Designing a minibinder against ribosomal protein uS8

The target was small ribosomal subunit protein uS8 from Termititenax.

Target sequence: MATTDSLGDMLTIIRNGSSVGFKQVEMPFSKLRQAVLNVMKREGFIGEVESYQKEGTPHYYLKVTLKYGPAGEKVLHHLERLSKPGRRVYLPKDKIPRVRNGYGTIVLTTPKGVLSGKEARLKKIGGEAICRMW

Starting binder sequence: QKKLTKEEIEELAKEIVEALKAKDEKKLAEITKRLAEAIGMPPGISPNVLKANIDPEKYARLLRKALRNARKQQ

Here is the predicted structure of the unmutated complex.
Amino acid sequence: MATTDSLGDMLTIIRNGSSVGFKQVEMPFSKLRQAVLNVMKREGFIGEVESYQKEGTPHYYLKVTLKYGPAGEKVLHHLERLSKPGRRVYLPKDKIPRVRNGYGTIVLTTPKGVLSGKEARLKKIGGEAICRMW
Amino acid sequence: QKKLTKEEIEELAKEIVEALKAKDEKKLAEITKRLAEAIGMPPGISPNVLKANIDPEKYARLLRKALRNARKQQ
């Protein structure tokens, strides 16, 4: 059957949509997807994140507005899945890397929620490294 | 609203390549409108990205991938 990497599928949709210049992308809703997207928005890599129920169905979706510079510059240059099903990546609080000397971001799931690397370091907590971007 | 077939994706990719090579902004606007209607959501293409001097053949490969991903999520 098809691969069931829900976060990987979301990151692929965002990466591909950003590369071709889509104004918005959509994917099925999950709390984990939404939490990761909210970090990406806080870090300035994407625009608005909305959820909605598709009319006539019980299914919820996320709608993500993508960002571009005024001359078509890429905002999201690189988006990389780190921890994957079957090969998890965990980082303790003192080994959370700075991505691209601070120009990039790493996203972690932690006991205190889904956090950027900066946020996790400030809260002195480690977690599972989900993705990194710049 | 209709899902794009594989044949429709290939046709759109060819049309975008031709429009980019010809630098035909009217044709590109038409194609992006057809995309929005066919997918049933506003994926549209940012006109700023089209101005970024994109290699048409590379862009077509990326667009096919993005449309297939969008089709799977509908």
């Amino acid at each position: 059957m098809a691969t069931t990497d829900s976060l990987g599928d979301m990151l692929t949709i965002i990466r591909n949509g950003s590369s071709v210049g889509f104004k918005q992308v959509e994917m099925p809703f999950s709390k984990l997807r939404q939490a990761v997207l909210n970090v990406m928005k806080r870090e300035g890599f994407i625009g608005e994140v909305e959820s909605y129920q598709k009319e006539g169905t019980p299914h919820y979706y996320l709608k993500v507005t993508l960002k571009y510079g005024p001359a078509g510059e890429k905002v999201l240059h690189h988006l990389e899945r780190l921890s994957k099903p079957g090969r998890r990546v965990y980082l303790p609080k003192d080994k959370i890397p700075r991505v691209r000397n601070g120009y990039g971001t790493i996203v972690l799931t932690t006991p205190k929620g889904v956090l950027s690397g900066k946020e996790a370091r400030l809260k002195k907590i480690g977690g599972e490294a989900i993705c990194r971007m710049w | 609203q209709k899902k794009l077939t594989k044949e429709e994706i290939e046709e759109l990719a060819k049309e975008i390549v031709e429009a980019l090579k010809a630098k035909d902004e009217k044709k590109l606007a038409e194609i992006t409108k057809r995309l929005a209607e066919a997918i049933g959501m506003p994926p549209g293409i940012s006109p700023n990205v089209l101005k970024a001097n994109i290699d048409p053949e590379k862009y077509a490969r990326l667009l096919r991938k993005a449309l297939r991903n969008a089709r799977k999520q509908q």

Every structure and binding effect described here was predicted by computation, and none was measured.

The first candidate carried I45M, which was predicted to weaken binding relative to the starting design. The change replaced a branched side chain in a binder loop with a longer, more flexible one. Neither version could be placed reliably on the target, so no contact explained the loss.

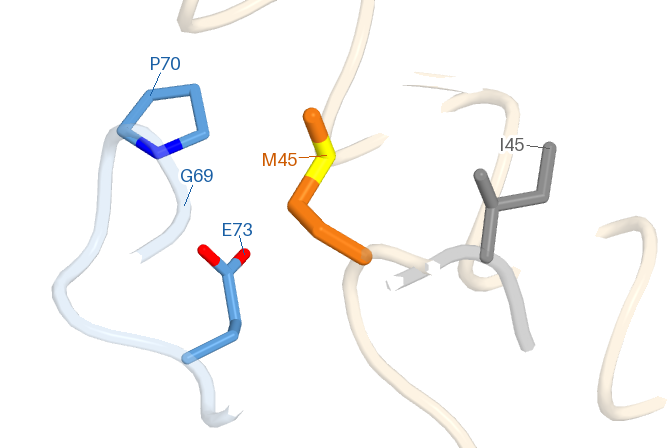
I45M near target G69, P70 and E73, with the old binder laid onto the new pose, the old side chain in gray, the new one in orange and target residues in blue. Only one of the repeated predictions is pictured each time, with dashes for its possible hydrogen bonds; the discussion ignores those that don't recur across predictions.

With I45Q+N69D, the modelled complex formed about as readily as before. These changes put a polar side chain in the loop and a negative charge on the binder's fourth helix. The binder's placement remained uncertain, and the starting design was retained.

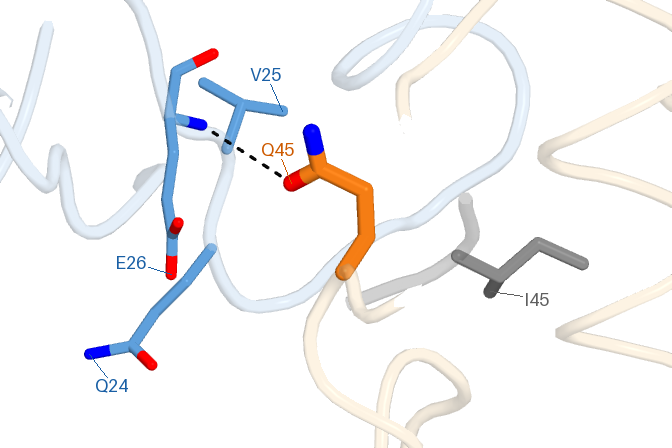
I45Q near target Q24, V25 and E26, with the old binder laid onto the new pose.

Predicted binding by the S46W candidate trailed that of the starting design. A small loop serine became a bulky aromatic residue, again with no dependable picture of the complex to show why it hurt.

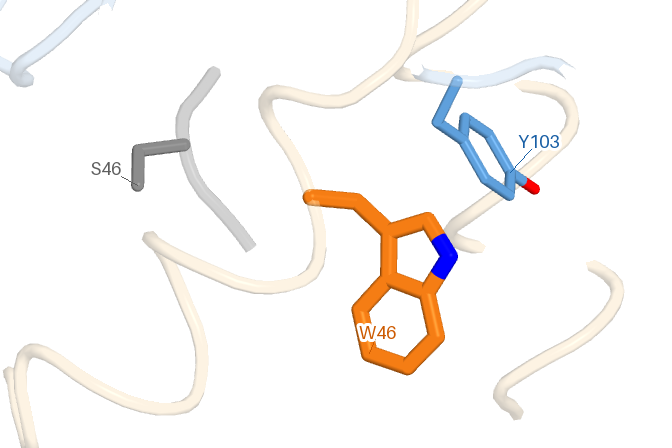
S46W near target Y103, with the old binder overlaid on the new pose.

For S46D, the binding prediction moved upward. The binder now had a defined site, where D46 made a backbone-to-backbone hydrogen bond with target G21 and rested against target Y68. Serine has the same backbone groups, so the short, acidic side chain presumably helped by settling the loop into this arrangement. This became the best design so far.

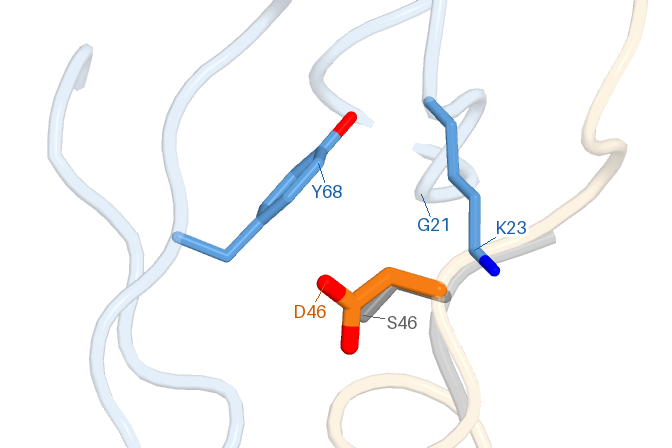
S46D with target G21, K23 and Y68.

The Y59F+L63Y candidate's predicted grip was far looser, and its position on the target became uncertain. On the binder's fourth helix, Y59 had touched target V20 and hydrogen-bonded to its backbone, while L63 had nestled against target V20 and F22. Phenylalanine lacks the hydroxyl for that bond, and tyrosine may have been too large for the leucine's space. Either change could have been responsible, and both were dropped.

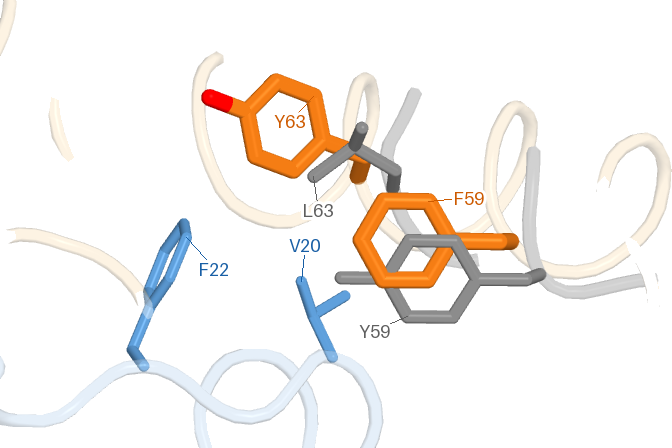
Y59F+L63Y with target V20 and F22.

When the binder took on Q73I, the expected result was little difference in binding. Near the end of the fourth helix, Q73 had leaned on target I13, and isoleucine kept that contact while also reaching target P28. The added hydrophobic contact brought no clear benefit, so glutamine stayed.

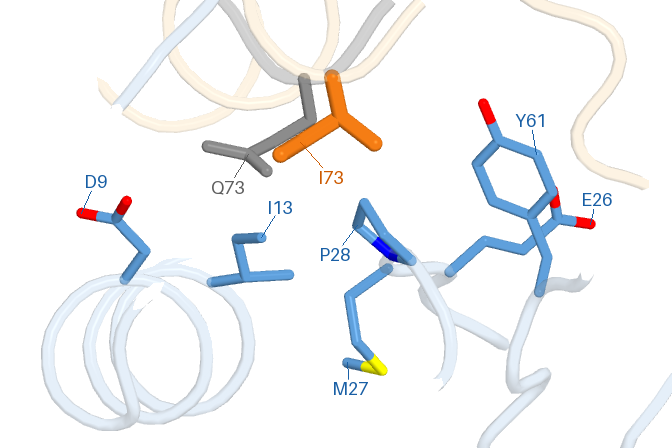
Q73I with target residues including I13, P28 and Y61.

After P42H, the complex was predicted to form about as readily as with the best design so far. The binder's loop proline had only grazed target Q24, and histidine lay more fully against it. Closer contact with this polar residue apparently mattered little, and the change was not kept.

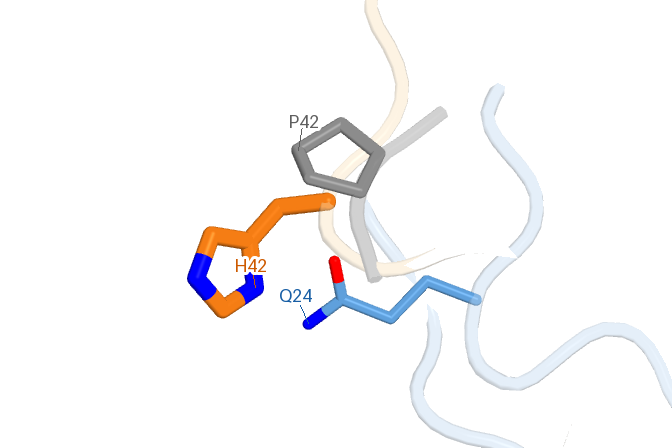
P42H with target Q24.

Computed binding by the M41Y candidate resembled that of the best design so far. In the same binder loop, methionine had brushed target Q24 and V25, whereas tyrosine rested on target E26. This looked like an even trade along the target's strand, and M41 remained.

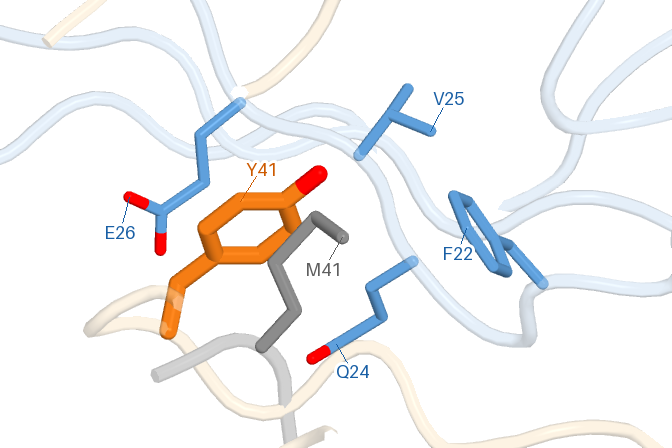
M41Y with target F22, Q24, V25 and E26.

Y59R sent predicted binding sharply downward, leaving the binder without a reliable placement. Its tyrosine had offered target V20 both a ring to pack against and a hydrogen bond to the backbone. Arginine can donate hydrogen bonds too, but its flexible, charged side chain probably could not reproduce that combination. Tyrosine was retained.

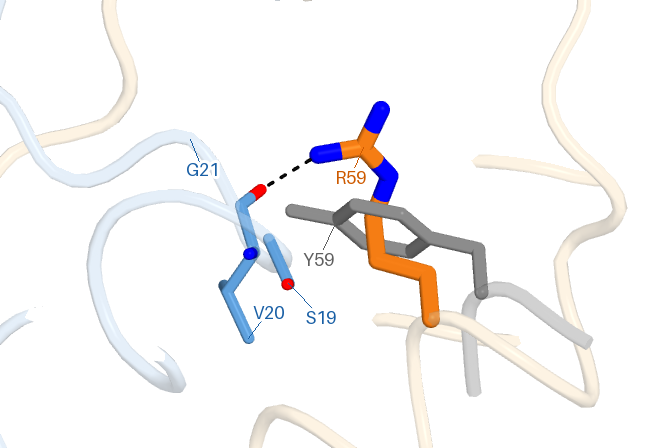
Y59R with target S19, V20 and G21.

The V49A+A66N candidate's modelled hold on the target was much weaker, with no well-defined complex. V49, on the binder's third helix, had sat against target G21 and Y68, while A66 on the fourth had fitted against target N16, V20 and F22. Shrinking the valine may have left a gap, and the larger, polar asparagine may have crowded a mostly hydrophobic spot. The effects could not be separated, and neither change was kept.

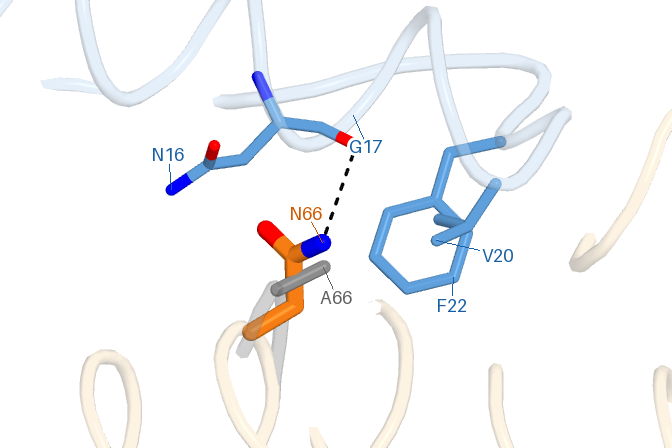
A66N with target N16, G17, V20 and F22.

Giving the binder G44A+N69D produced a large predicted improvement in binding. In the loop, A44 kept the backbone-to-backbone hydrogen bond that glycine had made with target K23. On the fourth helix, D69 preserved the contact with target I13 and added packing and a hydrogen bond with target N16.

Alanine may have stiffened the loop, and aspartate is a good hydrogen-bond acceptor for an asparagine's amide. Neither change was tested alone, however, and N69D had brought no gain alongside I45Q in the starting design, so the credit belonged to the pair. Both joined S46D in the best design so far.

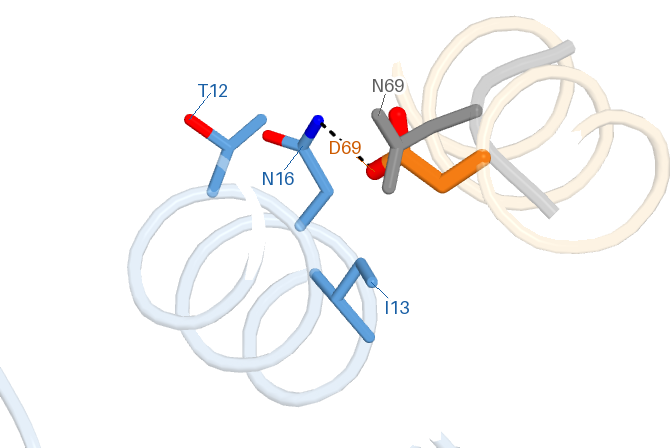
N69D with target T12, I13 and N16.

With I45T, the modelled complex formed far less readily. Binder I45 had packed against target G21 and F22, but threonine only skimmed target E26 and K54 as the binder shifted. Also lost were the hydrogen bonds from binder A44 to target K23 and from binder N48 to target P70, along with binder D46's contact with target Y68. The larger, hydrophobic isoleucine seemed to anchor the loop at this site, and it stayed.

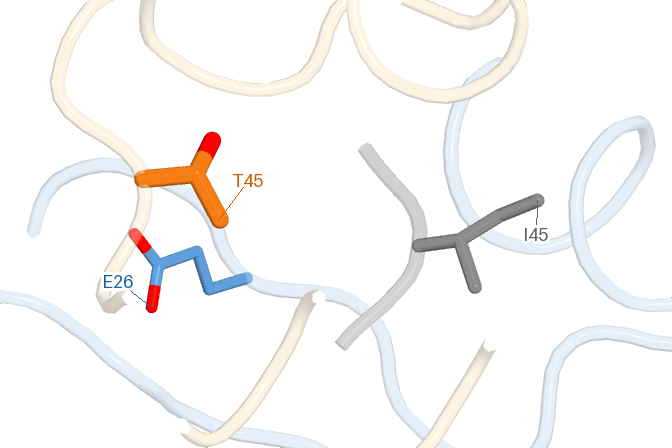
I45T near target E26, with the old binder laid onto the new pose.

Predicted binding by the D46H candidate fell far behind that of the best design so far. Histidine kept the backbone hydrogen bond to target G21 and the contact with target Y68, and even added one with target K23, so lost contacts did not explain the result. A negative charge near that lysine plausibly mattered, which would also fit aspartate's advantage over serine and tryptophan. D46 was kept.

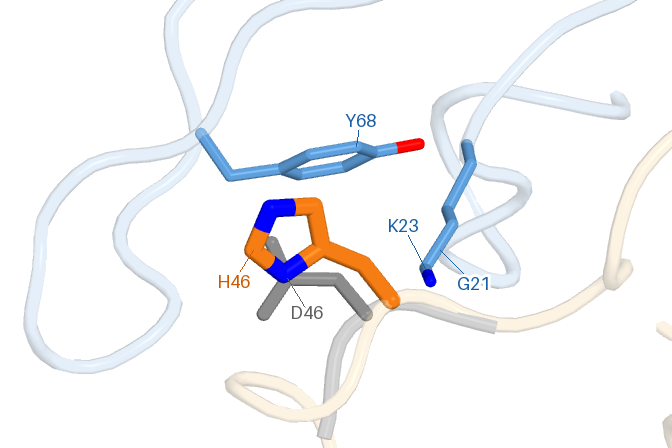
D46H with target G21, K23 and Y68.

For A66K, computed binding dropped steeply, and the binder no longer had a clear position. Its alanine had tucked against target N16, V20 and F22, where a long, charged lysine probably had no room. This suggested that A66N could have contributed to the earlier loss in a similar way. Alanine remained.

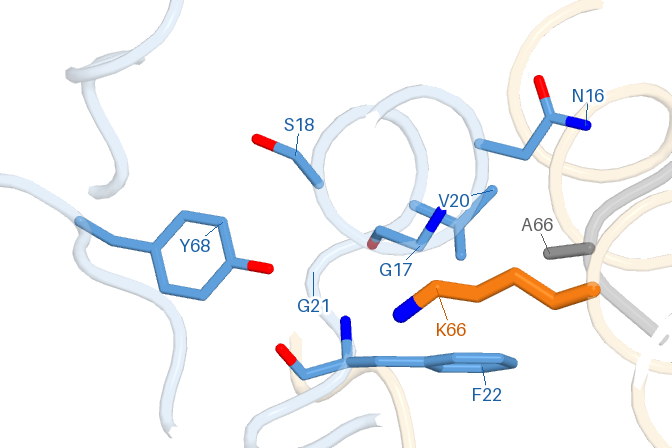
A66K among target residues including N16, V20 and F22, with the variant laid onto the earlier design's pose.

The A52L+L63A candidate's expected grip was far looser, and the complex could not be modelled reliably. Binder A52, in a loop, had made only glancing contact with target A71, while binder L63 had covered target V20 and F22. Losing that hydrophobic cover was a plausible cause, though added bulk at position 52 could also have interfered. Both changes were discarded.

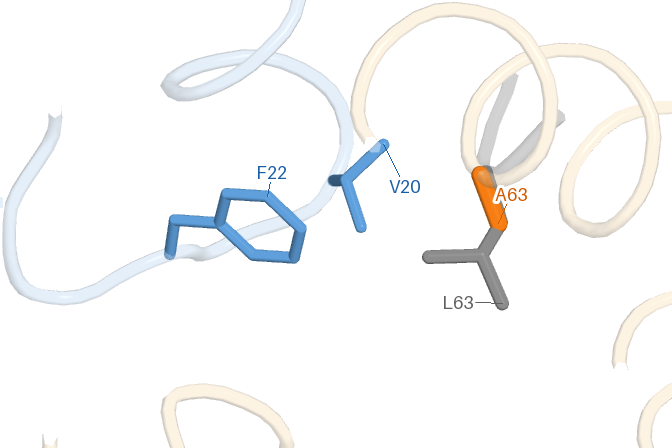
L63A with target V20 and F22.

When the binder took on P42E, predicted binding improved. The loop proline's faint contact with target Q24 disappeared, and glutamate found no lasting partner of its own. Elsewhere, though, binder D46 gained a salt bridge with target K23. Because histidine had also removed the proline without benefit, the added negative charge may have helped indirectly, perhaps by adjusting how the loop met that lysine. The change was kept.

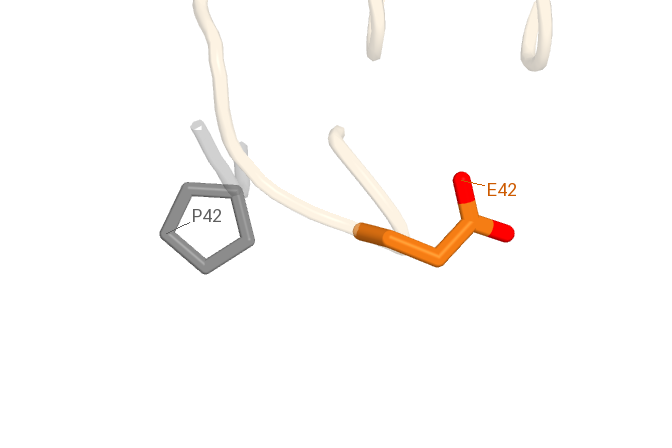
P42E, with the old binder laid onto the new pose.

The best design overall combined P42E+G44A+S46D+N69D. It was predicted to bind far better than the starting design, through a confidently modelled interface.

Final binder sequence: QKKLTKEEIEELAKEIVEALKAKDEKKLAEITKRLAEAIGMEPAIDPNVLKANIDPEKYARLLRKALRDARKQQ

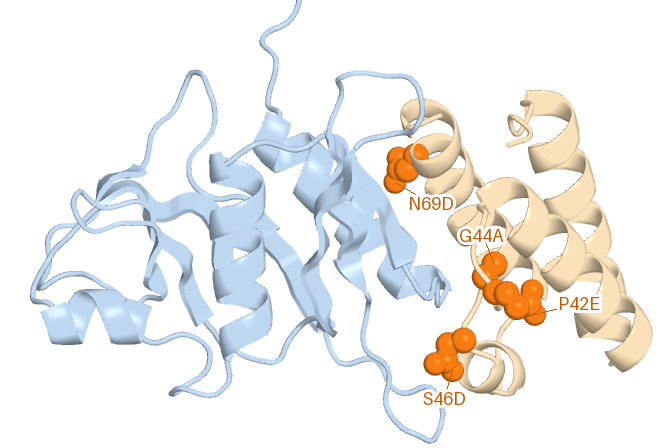
The whole final complex, with the target in pale blue, the binder in pale orange and side chains that differ from the start as orange spheres.

The predictions favored a binder that laid a loop along target G21, F22 and K23 and set a helix against target I13, N16, V20 and F22. In the binder's loop, that meant backbone hydrogen bonds from positions 44 and 46, a hydrophobic isoleucine at 45, and aspartate at 46 to pair with target K23, with indirect help from glutamate at 42. Just beyond the loop, binder N48 hydrogen-bonded to the backbone of target P70, and binder V49 supplied nonpolar contact with target G21, Y68 and G72.

On the binder's fourth helix, the favored residues were tyrosine at 59 for its ring and hydroxyl, leucine at 63 against target V20 and F22, and a small alanine at 66. Aspartate at 69, hydrogen-bonded to target N16, was favored together with alanine at 44. The preferences at 49 and 63 likewise rested only on paired changes.

The predictions argued against threonine or methionine at binder position 45, histidine or tryptophan at 46, arginine at 59, and larger polar or charged side chains at 66. Extra packing from positions 41, 42 and 73 brought little, so they favored preserving the close fit around target V20 and F22 and offering negative charge near target K23.